# Fitting a helical minibinder to a deaminase-reductase domain

How does a binder grip a surface where greasy side chains lie among charges and exposed backbone? Covering hydrocarbon is favorable, but burying a polar group without a partner is costly. This site, on a bifunctional deaminase-reductase C-terminal domain-containing protein from Micromonosporaceae bacteria, mixes valines and leucine with arginines, glutamates and polar loops.

Target sequence: MKYVDEYAPADRSVPMLRMNMVSSLDGAAWVDGRAGGLGGPADQALMQVLRMFADVILVGAGTVRVEGYQGELIDEEHKRWRVENGLSELPRLEVVSRSRMPLPELLAQLAEEGVTQILCEGGPHLFGSLAALDKIDELCLTIGPLLIGPGPERITAGVPHTVRRMRFVHAIPDGEFLFLRYAR

Starting 93-residue binder: DDDDDDDDDRRRRRRNRLIEAIFKALQEIFKALLKQVGVDDPDELDEALDDFVVILYEIAQKHRRKGSDIPEFVEEAVRKMLDLYEGVAAELR

Co-folded model of the target and the binder:
Amino acid sequence: MKYVDEYAPADRSVPMLRMNMVSSLDGAAWVDGRAGGLGGPADQALMQVLRMFADVILVGAGTVRVEGYQGELIDEEHKRWRVENGLSELPRLEVVSRSRMPLPELLAQLAEEGVTQILCEGGPHLFGSLAALDKIDELCLTIGPLLIGPGPERITAGVPHTVRRMRFVHAIPDGEFLFLRYAR
Amino acid sequence: DDDDDDDDDRRRRRRNRLIEAIFKALQEIFKALLKQVGVDDPDELDEALDDFVVILYEIAQKHRRKGSDIPEFVEEAVRKMLDLYEGVAAELR
């Protein structure tokens, strides 16, 4: 497992909502209607590590419809790590839509349940909604080696919000990919 | 991991693939039903499909916890789909 130390939460008792998104060099959030076309094996491996740290994976229903989420969220190696570190075998998956439970109420409910580590896997509209609510503590952004051109959405969409400044944490090159981490 | 020889892991992966196939089929049926009663706006269709997908994942998690068989899961999923459809159809009348 690569990058475990680079992405481990400093203190799991402190609530943290982390976005994991992928983008092309020119800012496209998908190719051929799917974010999966922008990533690669290294990005998928990092996603496994990010999921491994999460209590809850939060994802928009639109992304679920396109990408599918019924498969195994993490592999056996990452499940073993979780159990060895006192966590449940799997993180919980929360699929959301606009009309099912407002996002602030869902986040409050998760906090009441003792959830501290949330990984949001998008899509762009859910990202935009979380940004508008100022709920994003970290952005883990993968830059893939593609120039896509105009048409695709940016990684945020939907609700306008004020500009948010984020603090640089690290940039890790891996082959032709770049893994960025920014924090509140 | 497809290379895992554990029978429990193979059974779990097969079940997940079957549920995903059922989800896709039910979504296409629901979309066709909505179009048949006149829901043609792409944004309205997407919103309805998003809501249905949330319900499908809630049902799948519930039945996984209960250890329900596939027919029990399908029965509840179809019932919820028809309830959503009837609500939309009644509103349009």

All structures and binding changes here are computed, not measured. Each mutant is built on and compared with the baseline, the best design so far. Mutations are always in the binder, and the residues they contact are the target's.

## Phenylalanine 23 to methionine

Problem: Phe23, in the binder's first helix, rests against target Gln70. What happens with methionine there?

Solution: Predicted affinity increases, and this mutant becomes the baseline. Met23 only grazes Gln70, so added contact cannot explain it. A flexible chain may fit this polar edge more easily than a rigid ring.

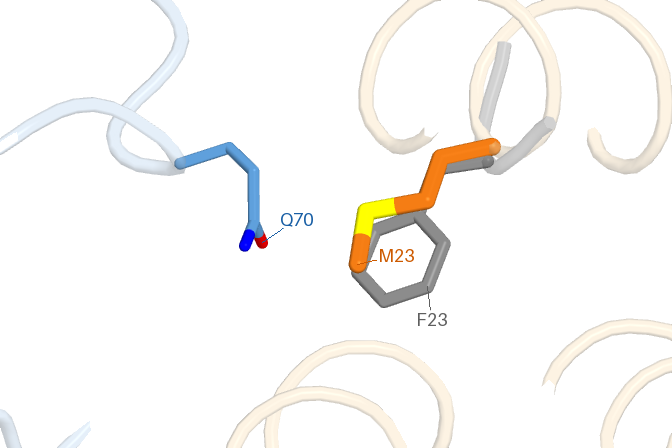
Phenylalanine 23 (gray, old) to methionine (orange, new), beside target Gln70 (blue). Throughout, dashed lines are the polar contacts of just the one model drawn; the text follows the consensus of the predictions, so the two can differ.

## Tyrosine 57 to phenylalanine

Problem: Tyr57, in the second helix, contacts Val64, Tyr69, Gln70, Leu93 and Val95, and hydrogen-bonds to the backbone of Tyr69 and Gln70. Does removing its hydroxyl matter?

Solution: The mutant underperforms in silico. Phe57 keeps the hydrophobic contacts but loses Gln70 and both backbone bonds, while binder Gln27 leaves Arg65. The hydroxyl probably anchors the ring to the target's loop.

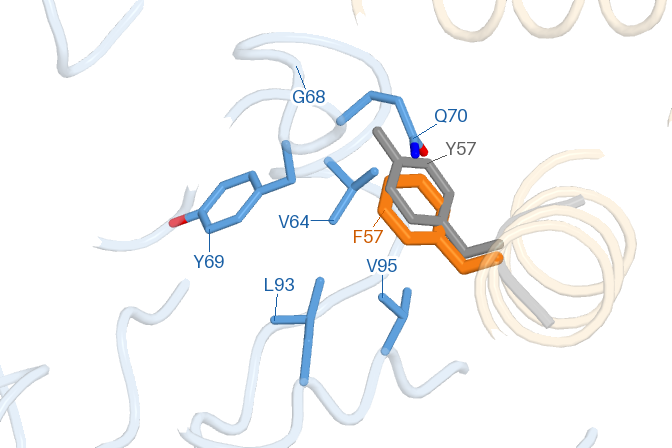
Tyrosine 57 to phenylalanine, with target Val64, Tyr69, Gln70, Leu93 and Val95.

## Aspartate 9 to isoleucine, asparagine 16 to tyrosine

Problem: In the first helix, Asp9 sits near the similarly charged Glu76, and Asn16 touches Gln70. How do two more hydrophobic residues fare?

Solution: They bring a predicted gain, and both join Met23 in the baseline. Ile9 lies against Glu76. Tyr16 spans Gln70, Gly71 and Glu72, hydrogen-bonding to Glu72, and binder Arg64 gains a bond to the Gly71 backbone. Reduced repulsion, broader loop coverage or both could be responsible.

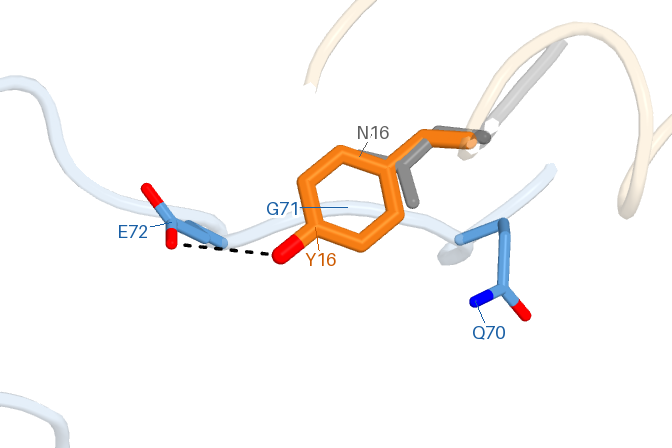
Asparagine 16 to tyrosine, with target Gln70, Gly71 and Glu72.

## Glutamate 47 to aspartate, arginine 93 to glutamine

Problem: Second-helix Glu47 brushes Ser99, and the binder's terminal Arg93 has no lasting target contact. What do a shorter acid and a neutral end do?

Solution: Predicted binding is essentially unchanged, so the baseline stays. Asp47 forms a salt bridge with Arg98, and Gln93 remains free. A peripheral ion pair may barely repay the cost of displacing water.

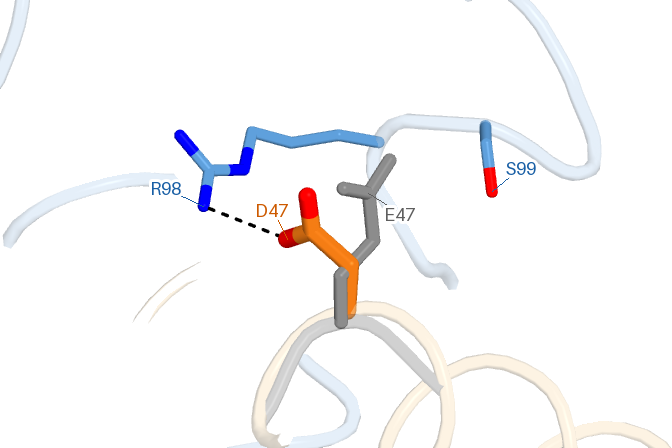
Glutamate 47 to aspartate, with target Arg98 and Ser99.

## Glutamate 20 to lysine, aspartate 50 to threonine

Problem: First-helix Glu20 touches Gln70, while second-helix Asp50 contacts Ala61 and pairs with Arg65. What follows from replacing both acids?

Solution: A large predicted loss follows, and the model cannot place the binder reliably. Threonine cannot form the Arg65 salt bridge, and lysine reverses a charge, but their effects cannot be separated.

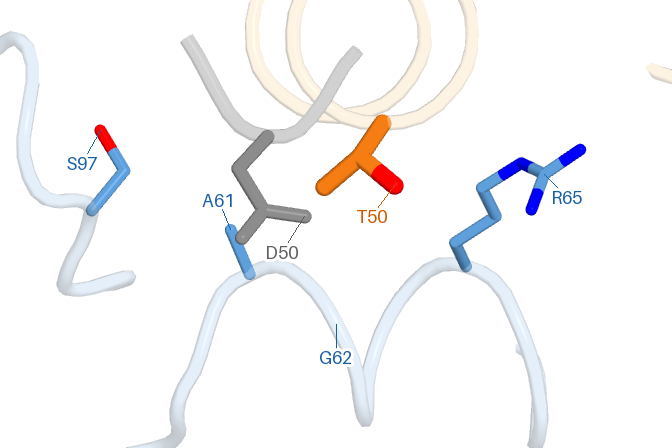
Aspartate 50 to threonine, with target Ala61, Gly62, Arg65 and Ser97.

## Valine 54 to histidine, glutamine 61 to tryptophan

Problem: In the second helix, Val54 nestles against Val95, Val96, Ser97 and Arg100, and Gln61 hydrogen-bonds to the Leu93 backbone. How does the site respond to rings here?

Solution: Predicted affinity decreases sharply. His54 bonds to the Val95 backbone and touches Ser97, but loses Val96 and Arg100. Trp61 trades its backbone bond for contact with Arg92, and binder Glu58 loses its salt bridge to Arg100. Either ring may be too bulky against this strand.

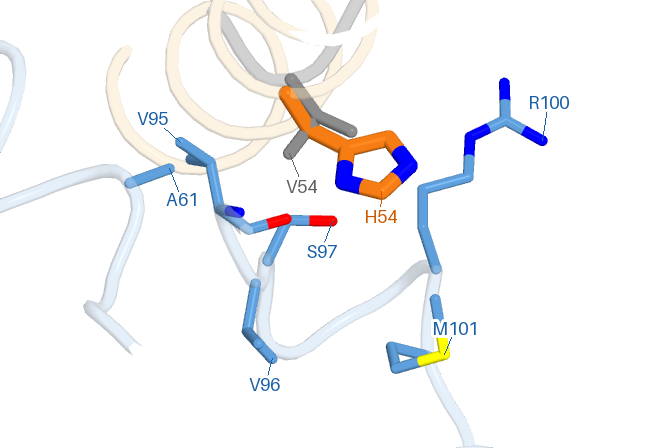
Valine 54 to histidine, with target Val95, Val96, Ser97 and Arg100.

## Leucine 49 to alanine, isoleucine 55 to methionine

Problem: Second-helix Leu49 and Ile55 lean on Arg65 and Arg100, respectively. What if one shrinks and the other loses its branch?

Solution: The result is a poorer predicted binder. Both arginine contacts persist, so the cause is unclear. Alanine may cover less of the hydrocarbon stem of Arg65.

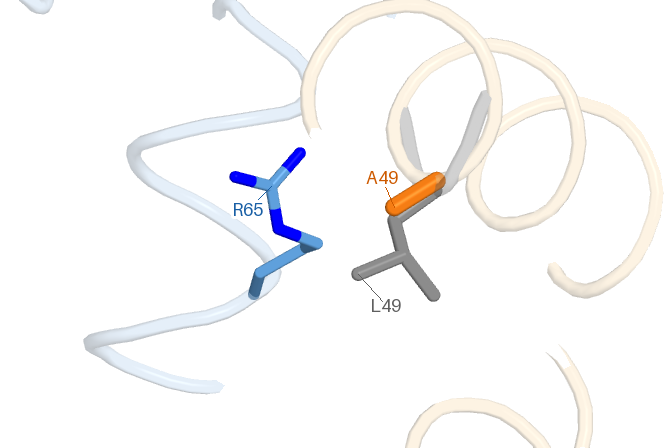
Leucine 49 to alanine, beside target Arg65.

## Glutamine 27 to arginine

Problem: First-helix Gln27 now hardly reaches Arg65. What does a longer, positive side chain do?

Solution: This mutant is less likely to bind, by the model. Arg27 lies against Arg65 and hydrogen-bonds to its backbone, but bringing two positive charges together may cost more than the bond earns.

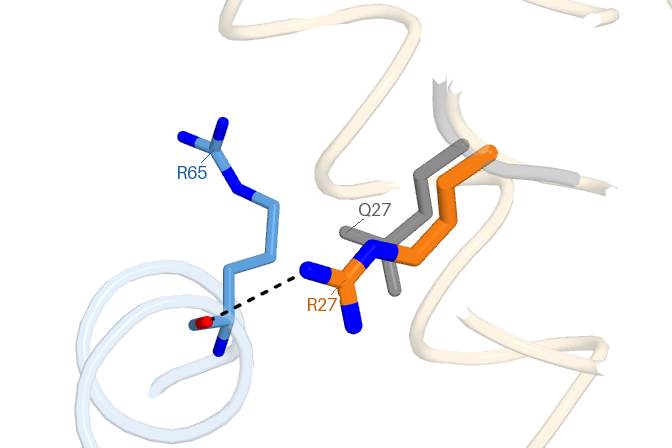
Glutamine 27 to arginine, beside target Arg65.

## Aspartate 46 to glutamate, tyrosine 57 to glutamine

Problem: Second-helix Asp46 pairs with Arg65, and Tyr57 links the hydrophobic patch to the loop backbone. How do a longer acid and an amide compare?

Solution: They give a predicted loss. Glu46 keeps the salt bridge. Gln57 bonds to Gln70 and touches Leu93 and Val95, but gives up Val64 and Tyr69, while first-helix contacts rearrange. The missing ring is the likelier cause.

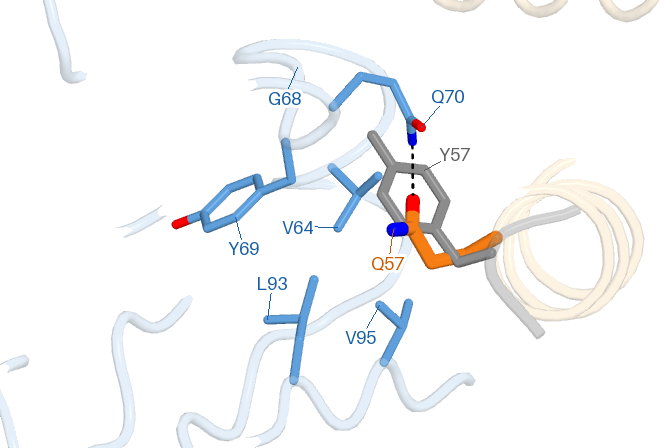
Tyrosine 57 to glutamine, with target Val64, Tyr69, Gln70, Leu93 and Val95.

## Aspartate 51 to glutamate, tyrosine 57 to arginine

Problem: Second-helix Asp51 hydrogen-bonds to Ser97 and Ser99 and touches Arg100, while Tyr57 covers the hydrophobic patch. What do longer, charged replacements bring?

Solution: The mutant badly underperforms in silico. Glu51 gains a salt bridge to Arg100 but loses Ser97. Arg57 holds only Tyr69, and binder Tyr16 loses its bond to Glu72. New ion pairs apparently cannot make up for the abandoned hydrophobic contacts.

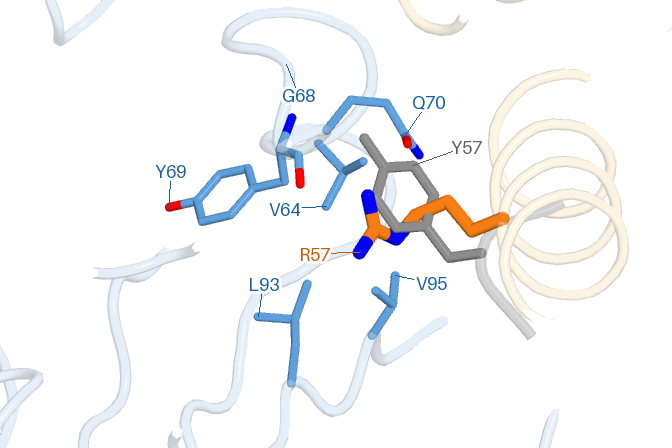
Tyrosine 57 to arginine, with target Val64, Tyr69, Gln70, Leu93 and Val95.

## Tyrosine 16 to asparagine, tyrosine 57 to lysine

Problem: Tyr16 lies along Gln70 to Glu72, and Tyr57 bonds to the same loop. What happens when both are replaced?

Solution: Predicted affinity decreases steeply, and no dependable arrangement emerges. Earlier baselines tolerated Asn16, so suspicion falls mainly on lysine, whose charge would face hydrophobic residues.

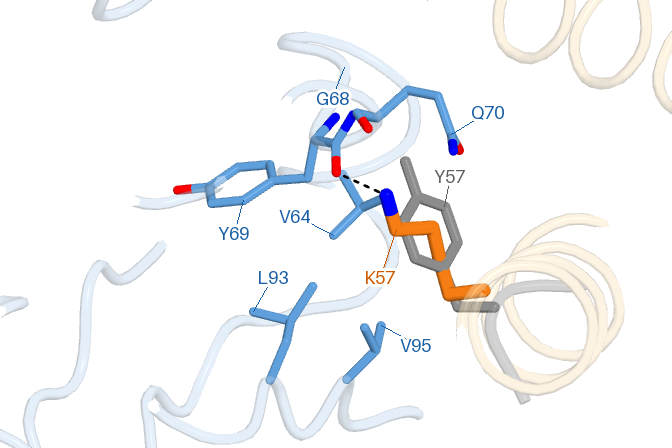
Tyrosine 57 to lysine, with target Val64, Tyr69, Gln70, Leu93 and Val95.

## Methionine 23 to lysine, valine 54 to tyrosine

Problem: Met23 skims Gln70, and Val54 sits against Val95, Val96, Ser97 and Arg100. What do an added charge and a ring do?

Solution: This is a much poorer predicted binder, with an uncertain position on the target. Crowding at position 54 would fit the histidine result too, although neither ring is tested alone.

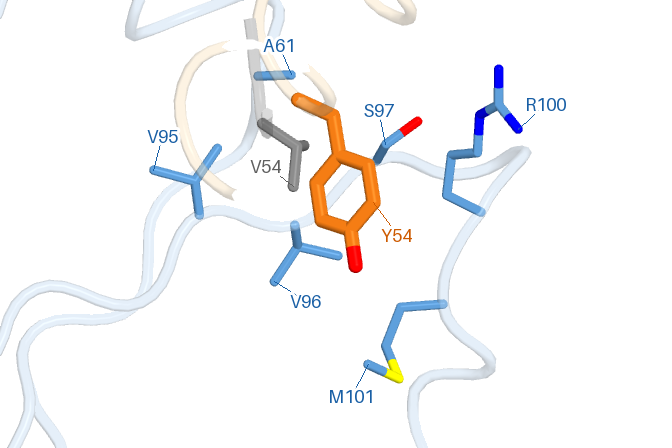
Valine 54 to tyrosine, with target Val95, Val96, Ser97 and Arg100.

## Isoleucine 9 to asparagine, aspartate 50 to glutamine

Problem: Ile9 touches Glu76, and Asp50 contacts Ala61 and pairs with Arg65. How do neutral amides fare?

Solution: The model gives a predicted loss. Asn9 scarcely meets Glu76. Gln50 touches Ala61 and Gly62 but forms no salt bridge, although binder Gln27 gains a hydrogen bond to Arg65. As with threonine, the missing charge at position 50 plausibly contributes.

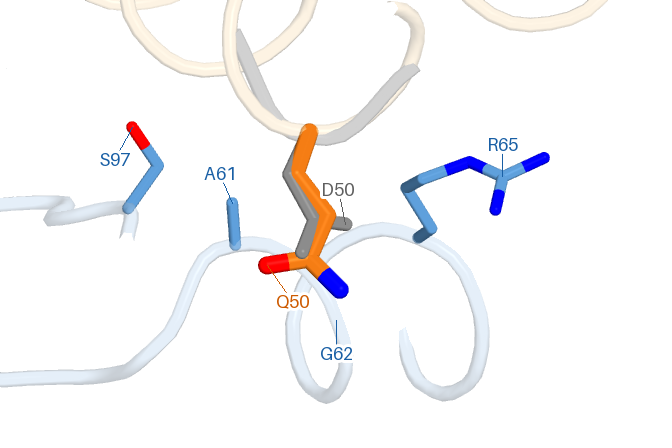
Aspartate 50 to glutamine, with target Ala61, Gly62, Arg65 and Ser97.

## Isoleucine 19 to alanine, tyrosine 57 to methionine

Problem: First-helix Ile19 rests on Gln70, whose backbone Tyr57 hydrogen-bonds to. What do smaller nonpolar residues offer?

Solution: The mutant is less likely to bind, by the model. Ala19 nearly loses Gln70. Met57 keeps Val64, Tyr69 and Val95 but loses Leu93, Gln70 and the backbone bonds. As with phenylalanine, hydrophobic contact alone seems insufficient.

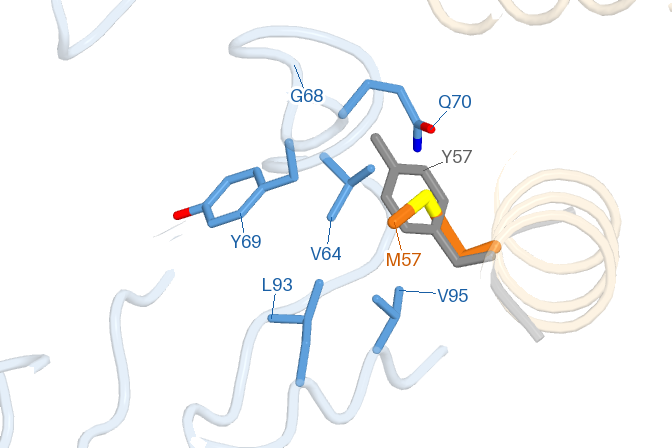
Tyrosine 57 to methionine, with target Val64, Tyr69, Gln70, Leu93 and Val95.

## Phenylalanine 52 to leucine

Problem: Second-helix Phe52 makes no persistent target contact. Does swapping it for leucine register?

Solution: Predicted affinity holds about level, and the baseline stays. Leu52 also remains clear of the target. Binder Glu58 loses its salt bridge to Arg100, suggesting that this pair is dispensable.

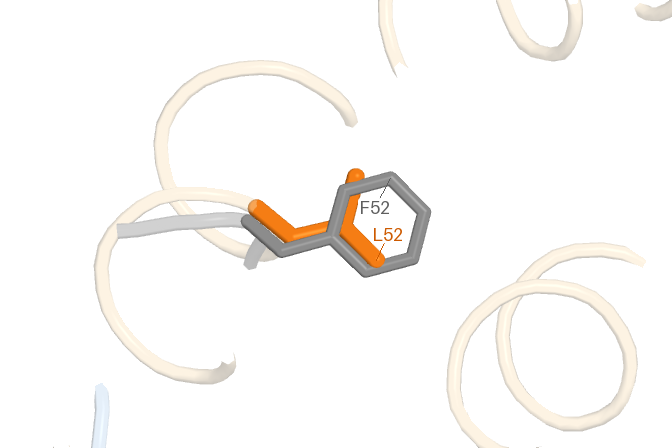
Phenylalanine 52 to leucine, with no target residue close enough to draw.

## What this target wants

The best design combines phenylalanine 23 to methionine, aspartate 9 to isoleucine and asparagine 16 to tyrosine. It is a far better predicted binder than the start, with a confidently modelled interface.

Final sequence: DDDDDDDDIRRRRRRYRLIEAIMKALQEIFKALLKQVGVDDPDELDEALDDFVVILYEIAQKHRRKGSDIPEFVEEAVRKMLDLYEGVAAELR

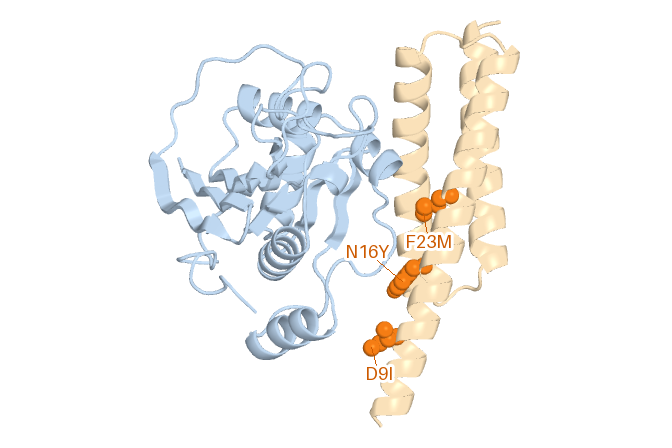
The final complex, with the target pale blue, the binder pale orange and the changed side chains as orange spheres.

The predictions favor tyrosine at binder position 57, with its ring on the hydrophobic patch and its hydroxyl at the backbone of target Tyr69 and Gln70. Paired mutations suggest keeping compact Val54 against the strand, an acid at 50 facing Arg65, and Asp51 by the serines. On the first helix, the model prefers methionine to phenylalanine at 23, and Ile9 with Tyr16 beside the target's glutamates.

The predictions discourage rings at 54, charges at 57 and a positive residue next to Arg65. An extra hydrogen bond or salt bridge is no guarantee of a predicted gain, especially when it costs close packing.